The target was a bacterial YCII-related domain-containing protein, possibly a single domain of it. Its binding site was mostly helical, a hydrophobic surface bordered by charged side chains.

Target sequence: MNHYLVLLIRRPQLDPAVVPLHLAYLERLRGEGRVQLSGGFSDKSGGAYLLHAADLAEATALVHQDPAHVSGGWDITVHEWLAH

Starting design, a 94-residue minibinder: SITAKEKLRKQLLPFAPYFETIEDIEEKAEENPDEEKIEEWIEKTQESIEKGQALAEKKFKELSDPAQRQLVRIVADGIVAGGKRLKAELRAKQ

Modelled complex:
Amino acid sequence: MNHYLVLLIRRPQLDPAVVPLHLAYLERLRGEGRVQLSGGFSDKSGGAYLLHAADLAEATALVHQDPAHVSGGWDITVHEWLAH
Amino acid sequence: SITAKEKLRKQLLPFAPYFETIEDIEEKAEENPDEEKIEEWIEKTQESIEKGQALAEKKFKELSDPAQRQLVRIVADGIVAGGKRLKAELRAKQ
Repeated sequence: MNHYLVLLIRRPQLDPAVVPLHLAYLERLRGEGRVQLSGGFSDKSGGAYLLHAADLAEATALVHQDPAHVSGGWDITVHEWLAH
Repeated sequence: SITAKEKLRKQLLPFAPYFETIEDIEEKAEENPDEEKIEEWIEKTQESIEKGQALAEKKFKELSDPAQRQLVRIVADGIVAGGKRLKAELRAKQ
């Protein structure tokens, strides 16, 4: 399994009611062993989660199931993270 | 498209209060553990799980689009997973 850092930066049009749906998805992923760490930035500009996947294609597919991706309101990017 | 995203959002938004309740209880239990309220919090968490599941079943019967049905299931499963984890944490405090 590789590590993927998923960054979510808020757009002005963000509907706050999507946030609980996004967090519910992260709970599912955590229960499946797919998310190791997640959280919001202290300046409230967005957040991140650390995703476990076999490759970038799988990581991207998991991100595309996220309600934050589906509904919009964030700029979302996915990066393989060679953490030490 | 924008219209497709708006339709998906409208199908999913009614689930938000059930996960918000779970988050609110988790925050209260972490900030100020109140042993007198643990059983009440377990009951409210279970209620949110059940309401999320019932809403998902209703939506599943109403929706014909497989992608919308899948997303409804994904969100409802998250509510269940989060609620079960919270109940286990609360029971450990009893």

All structures and binding effects here were predicted by computation, and none was measured experimentally.

The binder met the target with two helices. Helix 1 lay along the target from Asp15 to Glu27 and also reached Val70. Helix 3 met target Tyr25, Gln65 and Val70 and formed salt bridges with Glu27 and Arg28. This design served as the current lead at the outset.

The first mutant, L13W with Q70L, was predicted to be deleterious. Binder Leu13 in helix 1 had rested against target Ala17 and Val18, while Gln70 in helix 3 only grazed target Gln65. The mutant could not be placed reliably on the target. An indole may have been too large for the leucine's space, although the two substitutions could not be separated.

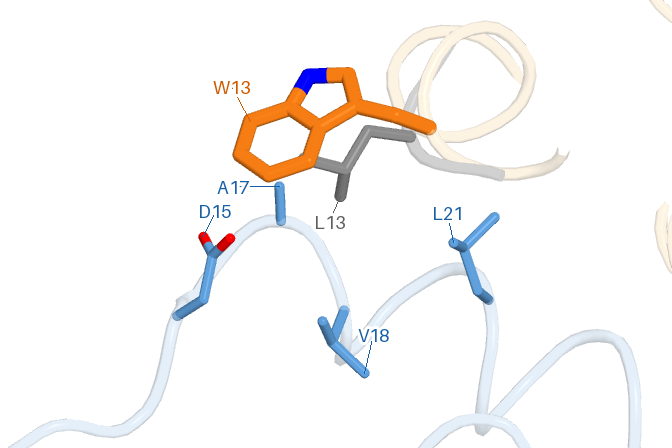
L13W beside target Asp15, Ala17, Val18 and Leu21, with the old side chain in gray, the new one in orange and target residues in blue. Each close-up shows one of several predicted models, with close polar atoms joined by dashes; the text follows the consensus of the predictions, so the two can differ.

With E20F and I74D, predicted affinity was lower than for the current lead. Binder Glu20 had contacted target Pro20, and Ile74 had nestled against target Tyr25, Arg28 and Gln65. No dependable binding mode emerged. Aspartate might seem a natural partner for that arginine, but it probably sacrificed hydrophobic packing and put a charge in a partly buried spot.

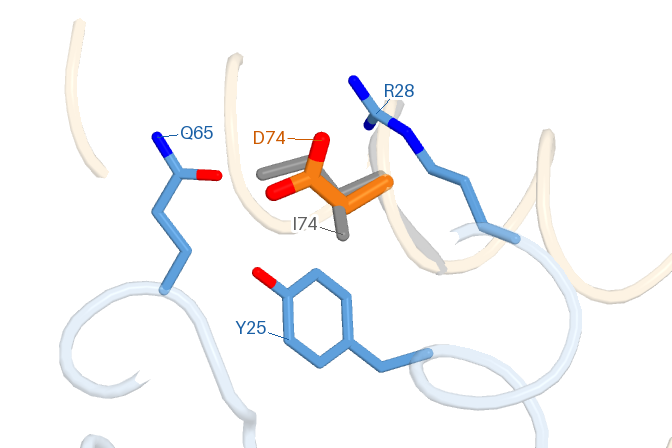
I74D laid onto the earlier design's pose, with target Tyr25, Arg28 and Gln65.

K5G and E23R, both in helix 1, were together predicted to be neutral, and the current lead was kept. Binder Lys5 had brushed target Val70, and glycine stayed marginally in touch with Val70 and Ser71. Binder Glu23 had skimmed target Pro20 and Leu23, whereas arginine skimmed only Leu23. Both positions looked peripheral, and a new contact between binder Leu71 and target Gln65 brought no net gain.

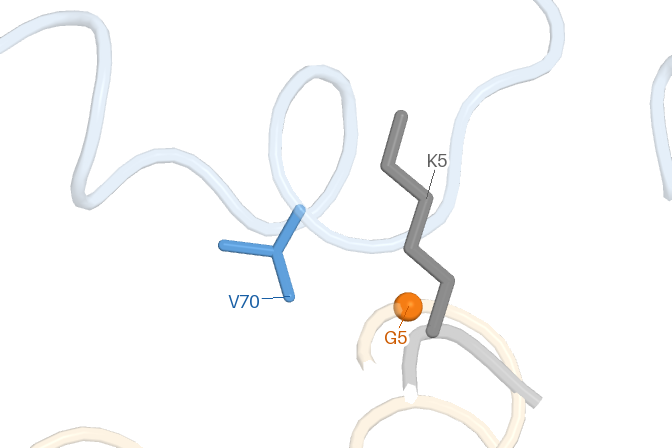
K5G next to target Val70.

Pairing L13Y with V75L was expected to hurt. Binder Leu13 again gave way to an aromatic residue beside target Ala17 and Val18, and binder Val75, lightly touching target Leu21, Ala24 and Pro67, grew by a carbon. The resulting complex was uncertain, so crowding at either position remained an inference.

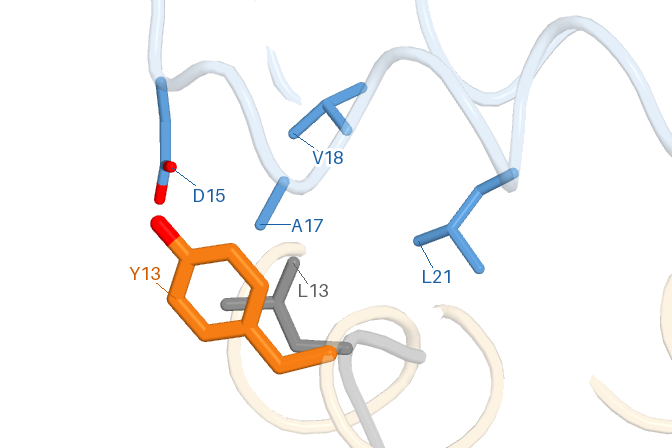
L13Y superimposed on the earlier design's pose, near target Asp15, Ala17, Val18 and Leu21.

The helix 3 mutant carrying G78L and G82K had lower predicted affinity. Binder Gly78 had been just within reach of target Ala24, Glu27 and Arg28, and Gly82 of target Glu27. The new side chains could not be located with confidence. Glycines often let helices approach closely, so their sparse contacts need not have meant that there was room to fill.

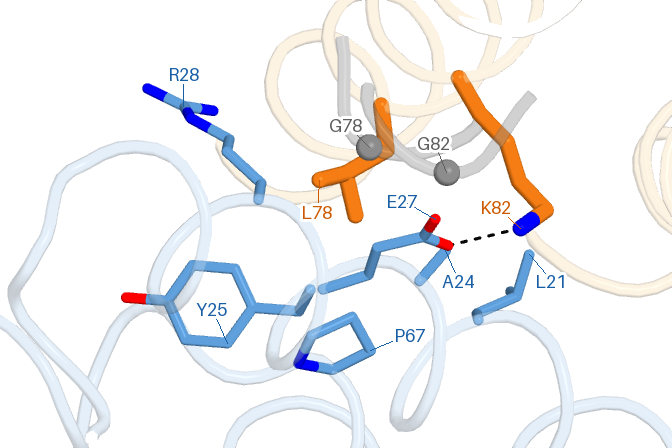
G78L and G82K facing target Leu21, Ala24, Tyr25, Glu27, Arg28 and Pro67.

D77Y combined with R85K was predicted to be deleterious. In the current lead, binder Asp77 formed a salt bridge with target Arg28, and binder Arg85 formed one with target Glu27 despite lying near target Arg30. Tyrosine removed the negative charge, while lysine kept the positive one with less reach. Both pairings may have suffered, but there was no trustworthy geometry to confirm it.

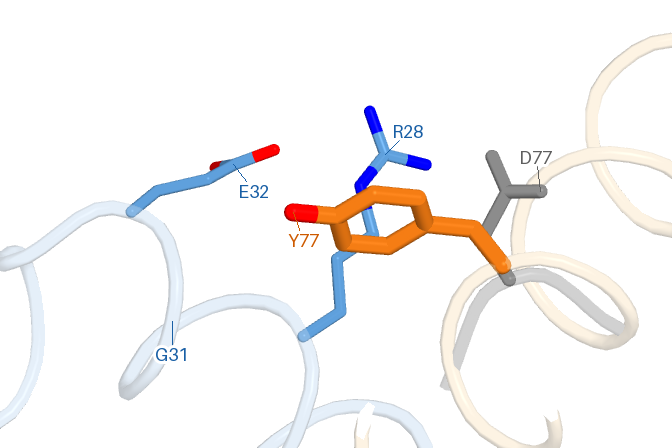
D77Y laid onto the earlier design's pose, with target Arg28, Gly31 and Glu32.

When R85K came with E20L, predicted affinity was again lower. Binder Glu20 had lain against target Pro20 and Arg85 had paired with target Glu27, and what their replacements did was unresolved. The recurrence of R85K suggested that arginine's forked guanidinium suited the glutamate better than an amine did, though that substitution was never tested alone.

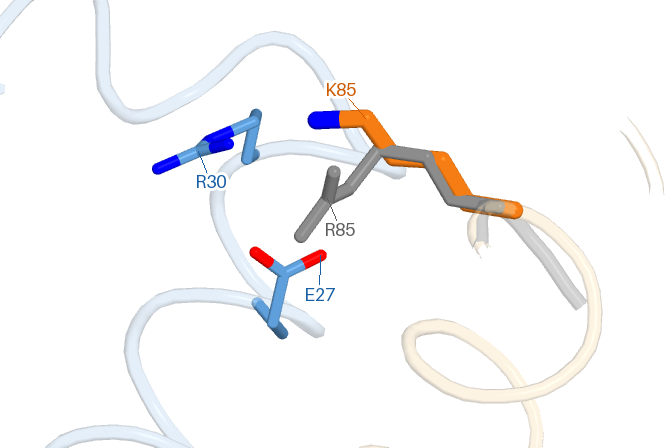
R85K overlaid on the earlier design's pose, beside target Glu27 and Arg30.

The next mutant, E20I with I74Y, was expected to hurt binding. It put a branched hydrophobe where binder Glu20 had met target Pro20, and a phenol where Ile74 had fitted among target Tyr25, Arg28 and Gln65. No convincing complex was obtained, perhaps because the ring needed more room than those neighbors allowed.

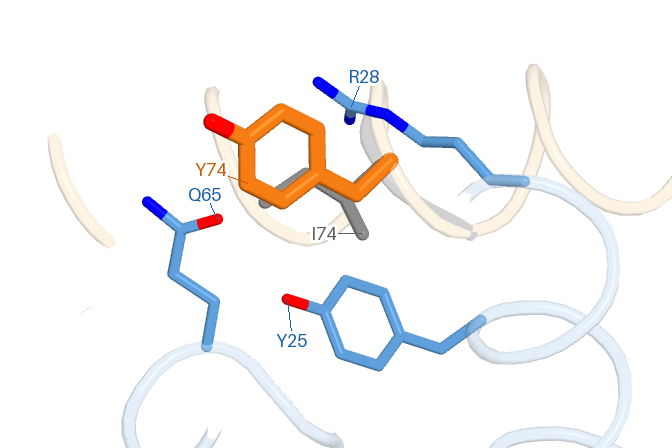
I74Y on the earlier design's pose, among target Tyr25, Arg28 and Gln65.

F19I together with A81E was predicted to be deleterious. Binder Phe19 in helix 1 had spread across target Pro20, Leu23, Ala24 and Glu27, and Ala81 in helix 3 had just reached that same glutamate. The new contacts could not be established. Isoleucine, branched close to its backbone, may have fitted the patch poorly, or the added carboxylate may have repelled target Glu27.

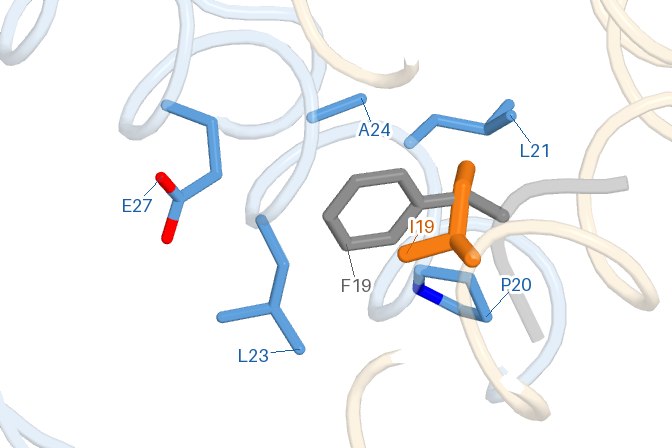
F19I with target Pro20, Leu21, Leu23, Ala24 and Glu27.

Combining I74Y with G78Y lowered predicted affinity. These binder positions lay one helical turn apart, with Ile74 against target Tyr25, Arg28 and Gln65, and Gly78 close to target Ala24, Glu27 and Arg28. The mutant's placement was unreliable, but two tyrosines on this face could plausibly have held helix 3 off the target.

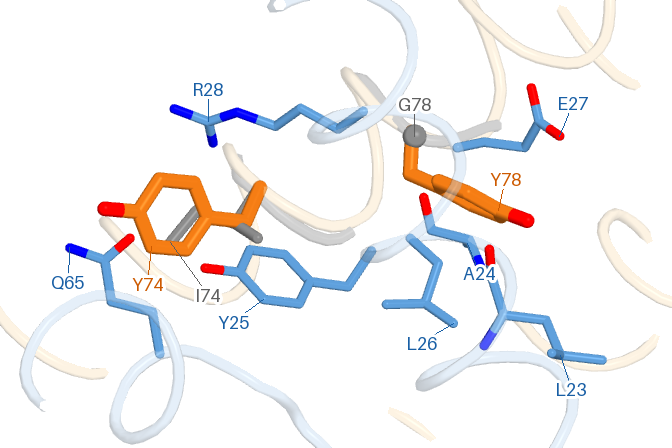
I74Y and G78Y laid onto the earlier design's pose, with target Leu23 through Arg28 and Gln65.

R9N with G82R was expected to hurt. Binder Arg9 in helix 1 had lain against target Asp15 and Val18, forming a salt bridge with the aspartate, while binder Gly82 sat at the edge of target Glu27. The prediction did not settle on an arrangement. Asparagine may have been too short and polar to replace the arginine's packing, and position 82 may have had no room for a long side chain, even one of complementary charge.

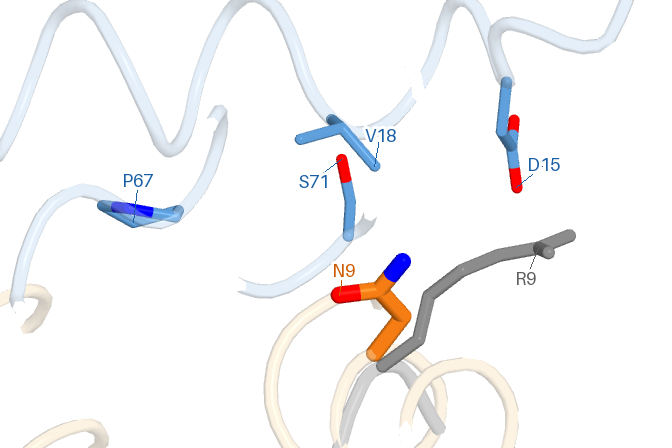
R9N near target Asp15, Val18, Pro67 and Ser71.

With the single substitution F19M, predicted affinity was far higher, and this mutant became the current lead. Binder Met19 kept the phenylalanine's contacts with target Pro20, Leu23 and Ala24 but no longer pressed on target Glu27. One turn along helix 1, binder Glu23 now settled against target Leu23. A flexible, unbranched side chain probably followed this hydrophobic patch better than a rigid ring, without crowding the glutamate. The earlier loss with F19I and A81E had evidently not meant that phenylalanine was required.

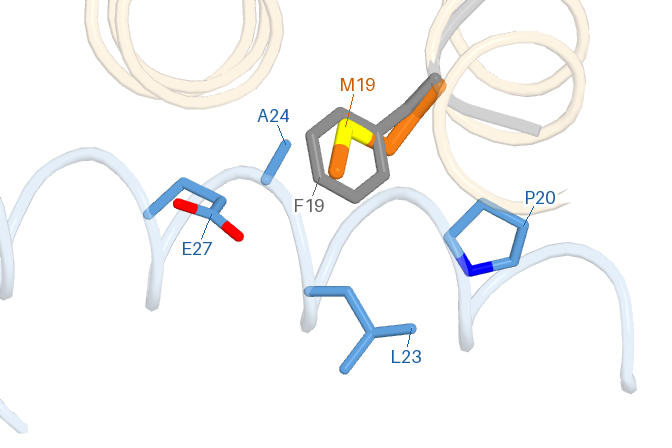
F19M against target Pro20, Leu23, Ala24 and Glu27.

K5I, made on the lead carrying Met19, was predicted to be strongly deleterious. Binder Lys5 had made only glancing contact with target Val70, yet the isoleucine mutant had no well-defined position on the target. That small contact did not explain so large a loss. Since glycine had been tolerated here alongside E23R, the trouble more likely came from isoleucine's branched bulk than from the missing charge.

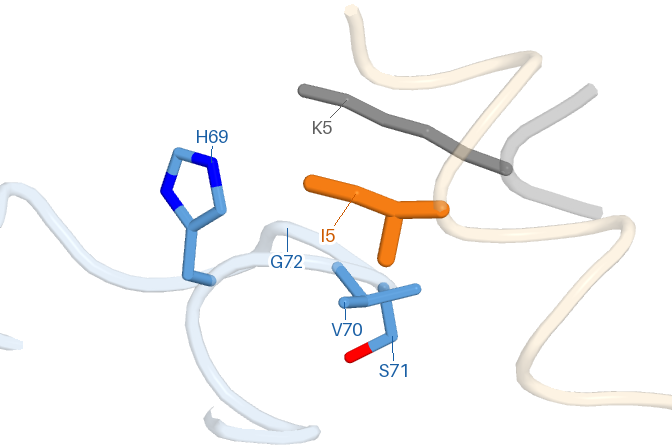
K5I superimposed on the earlier design's pose, beside target His69, Val70, Ser71 and Gly72.

R9M and E20Q together were expected to help, and both were carried forward. Binder Arg9 had formed its salt bridge with target Asp15 and touched Val18 and Ser71. Methionine gave up the bridge, kept the other contacts and added target Val70, suggesting that a long nonpolar chain between the valines was worth more than the ion pair. Binder Gln20 met target Pro20 just as glutamate had, although removing that charge could also have contributed.

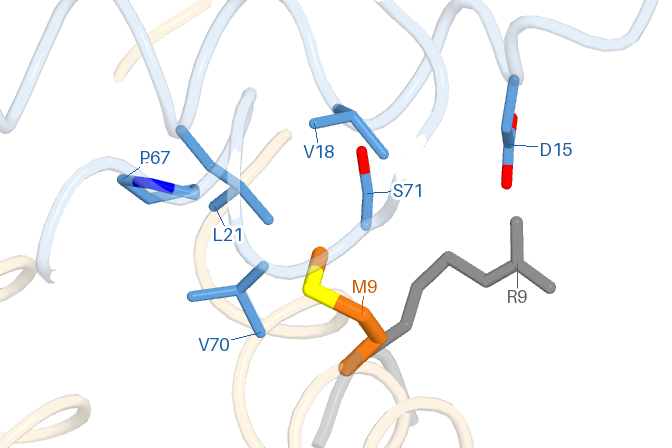
R9M among target Asp15, Val18, Leu21, Pro67, Val70 and Ser71.

The mutant with L8I and L71Q was predicted to be beneficial and took over as the current lead. Both binder leucines, one from helix 1 and one from helix 3, had leaned on target Val70. Ile8 preserved that contact, whereas Gln71 exchanged it for a hydrogen bond to the backbone of target Gln65. The amide may have given helix 3 a directional anchor while helix 1 kept the valine covered, but neither substitution was tested alone.

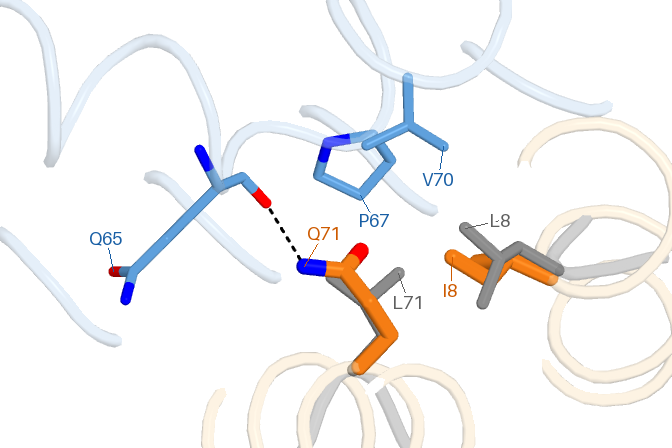
L71Q and L8I with target Gln65, Pro67 and Val70.

Q71M was predicted to be neutral, so glutamine stayed. Binder Met71 replaced the backbone hydrogen bond with packing against target Gln65 and Pro67, while binder Leu12 lost its own contact with that proline. The gains and losses apparently balanced, implying that the hydrogen bond was only one way to use this position.

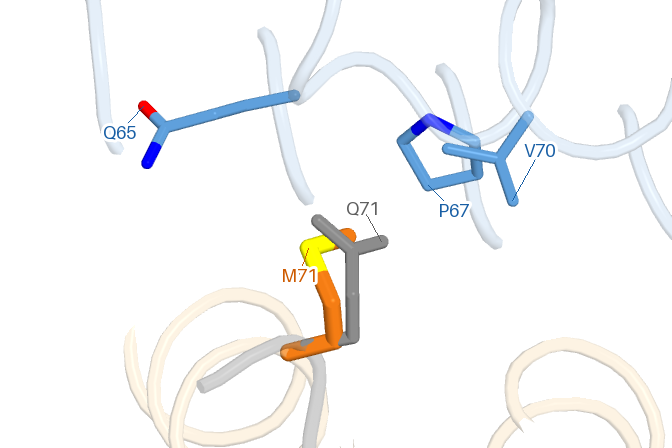
Q71M beside target Gln65, Pro67 and Val70.

The best design overall carried L8I, R9M, F19M, E20Q and L71Q. Its predicted affinity was far higher than that of the starting design, and its interface was modelled with confidence.

Final design: SITAKEKIMKQLLPFAPYMQTIEDIEEKAEENPDEEKIEEWIEKTQESIEKGQALAEKKFKELSDPAQRQQVRIVADGIVAGGKRLKAELRAKQ

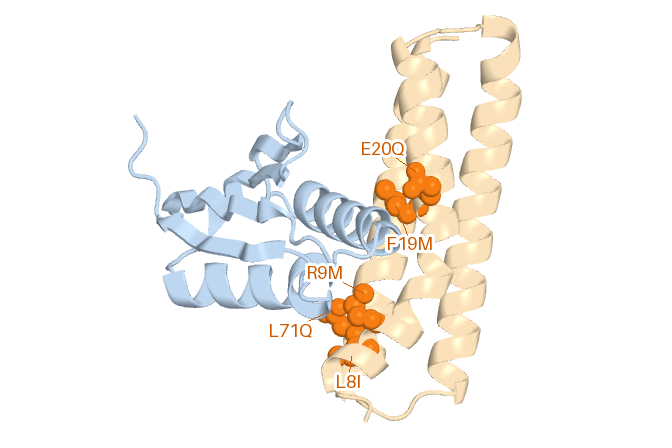
The whole final complex, with the target in pale blue, the binder in pale orange and the side chains that differ from the start as orange spheres.

Along binder helix 1, the predictions favored aliphatic side chains of moderate size. The clearest case was methionine at position 19, over target Pro20, Leu23 and Ala24. Binder Ile8 and Met9 covered target Val70, with Met9 also reaching Val18, while binder Leu12, Leu13 and Ala16 completed the hydrophobic face. In helix 3, the preferred designs kept Ile74 against target Tyr25, Arg28 and Gln65, had glutamine or methionine at position 71 beside target Gln65, and paired Asp77 with target Arg28 and Arg85 with target Glu27.

The predictions argued most directly against isoleucine at binder position 5. They also disfavored aromatics at 13, hydrophobes in place of a polar residue at 20, aspartate or tyrosine at 74, large replacements for Gly78 and Gly82, an acid at 81, and changes to the helix 3 salt bridges. Those cautions came from paired substitutions and were less certain, but together they pointed to a target that preferred a closely fitting aliphatic face with complementary charges at its edge.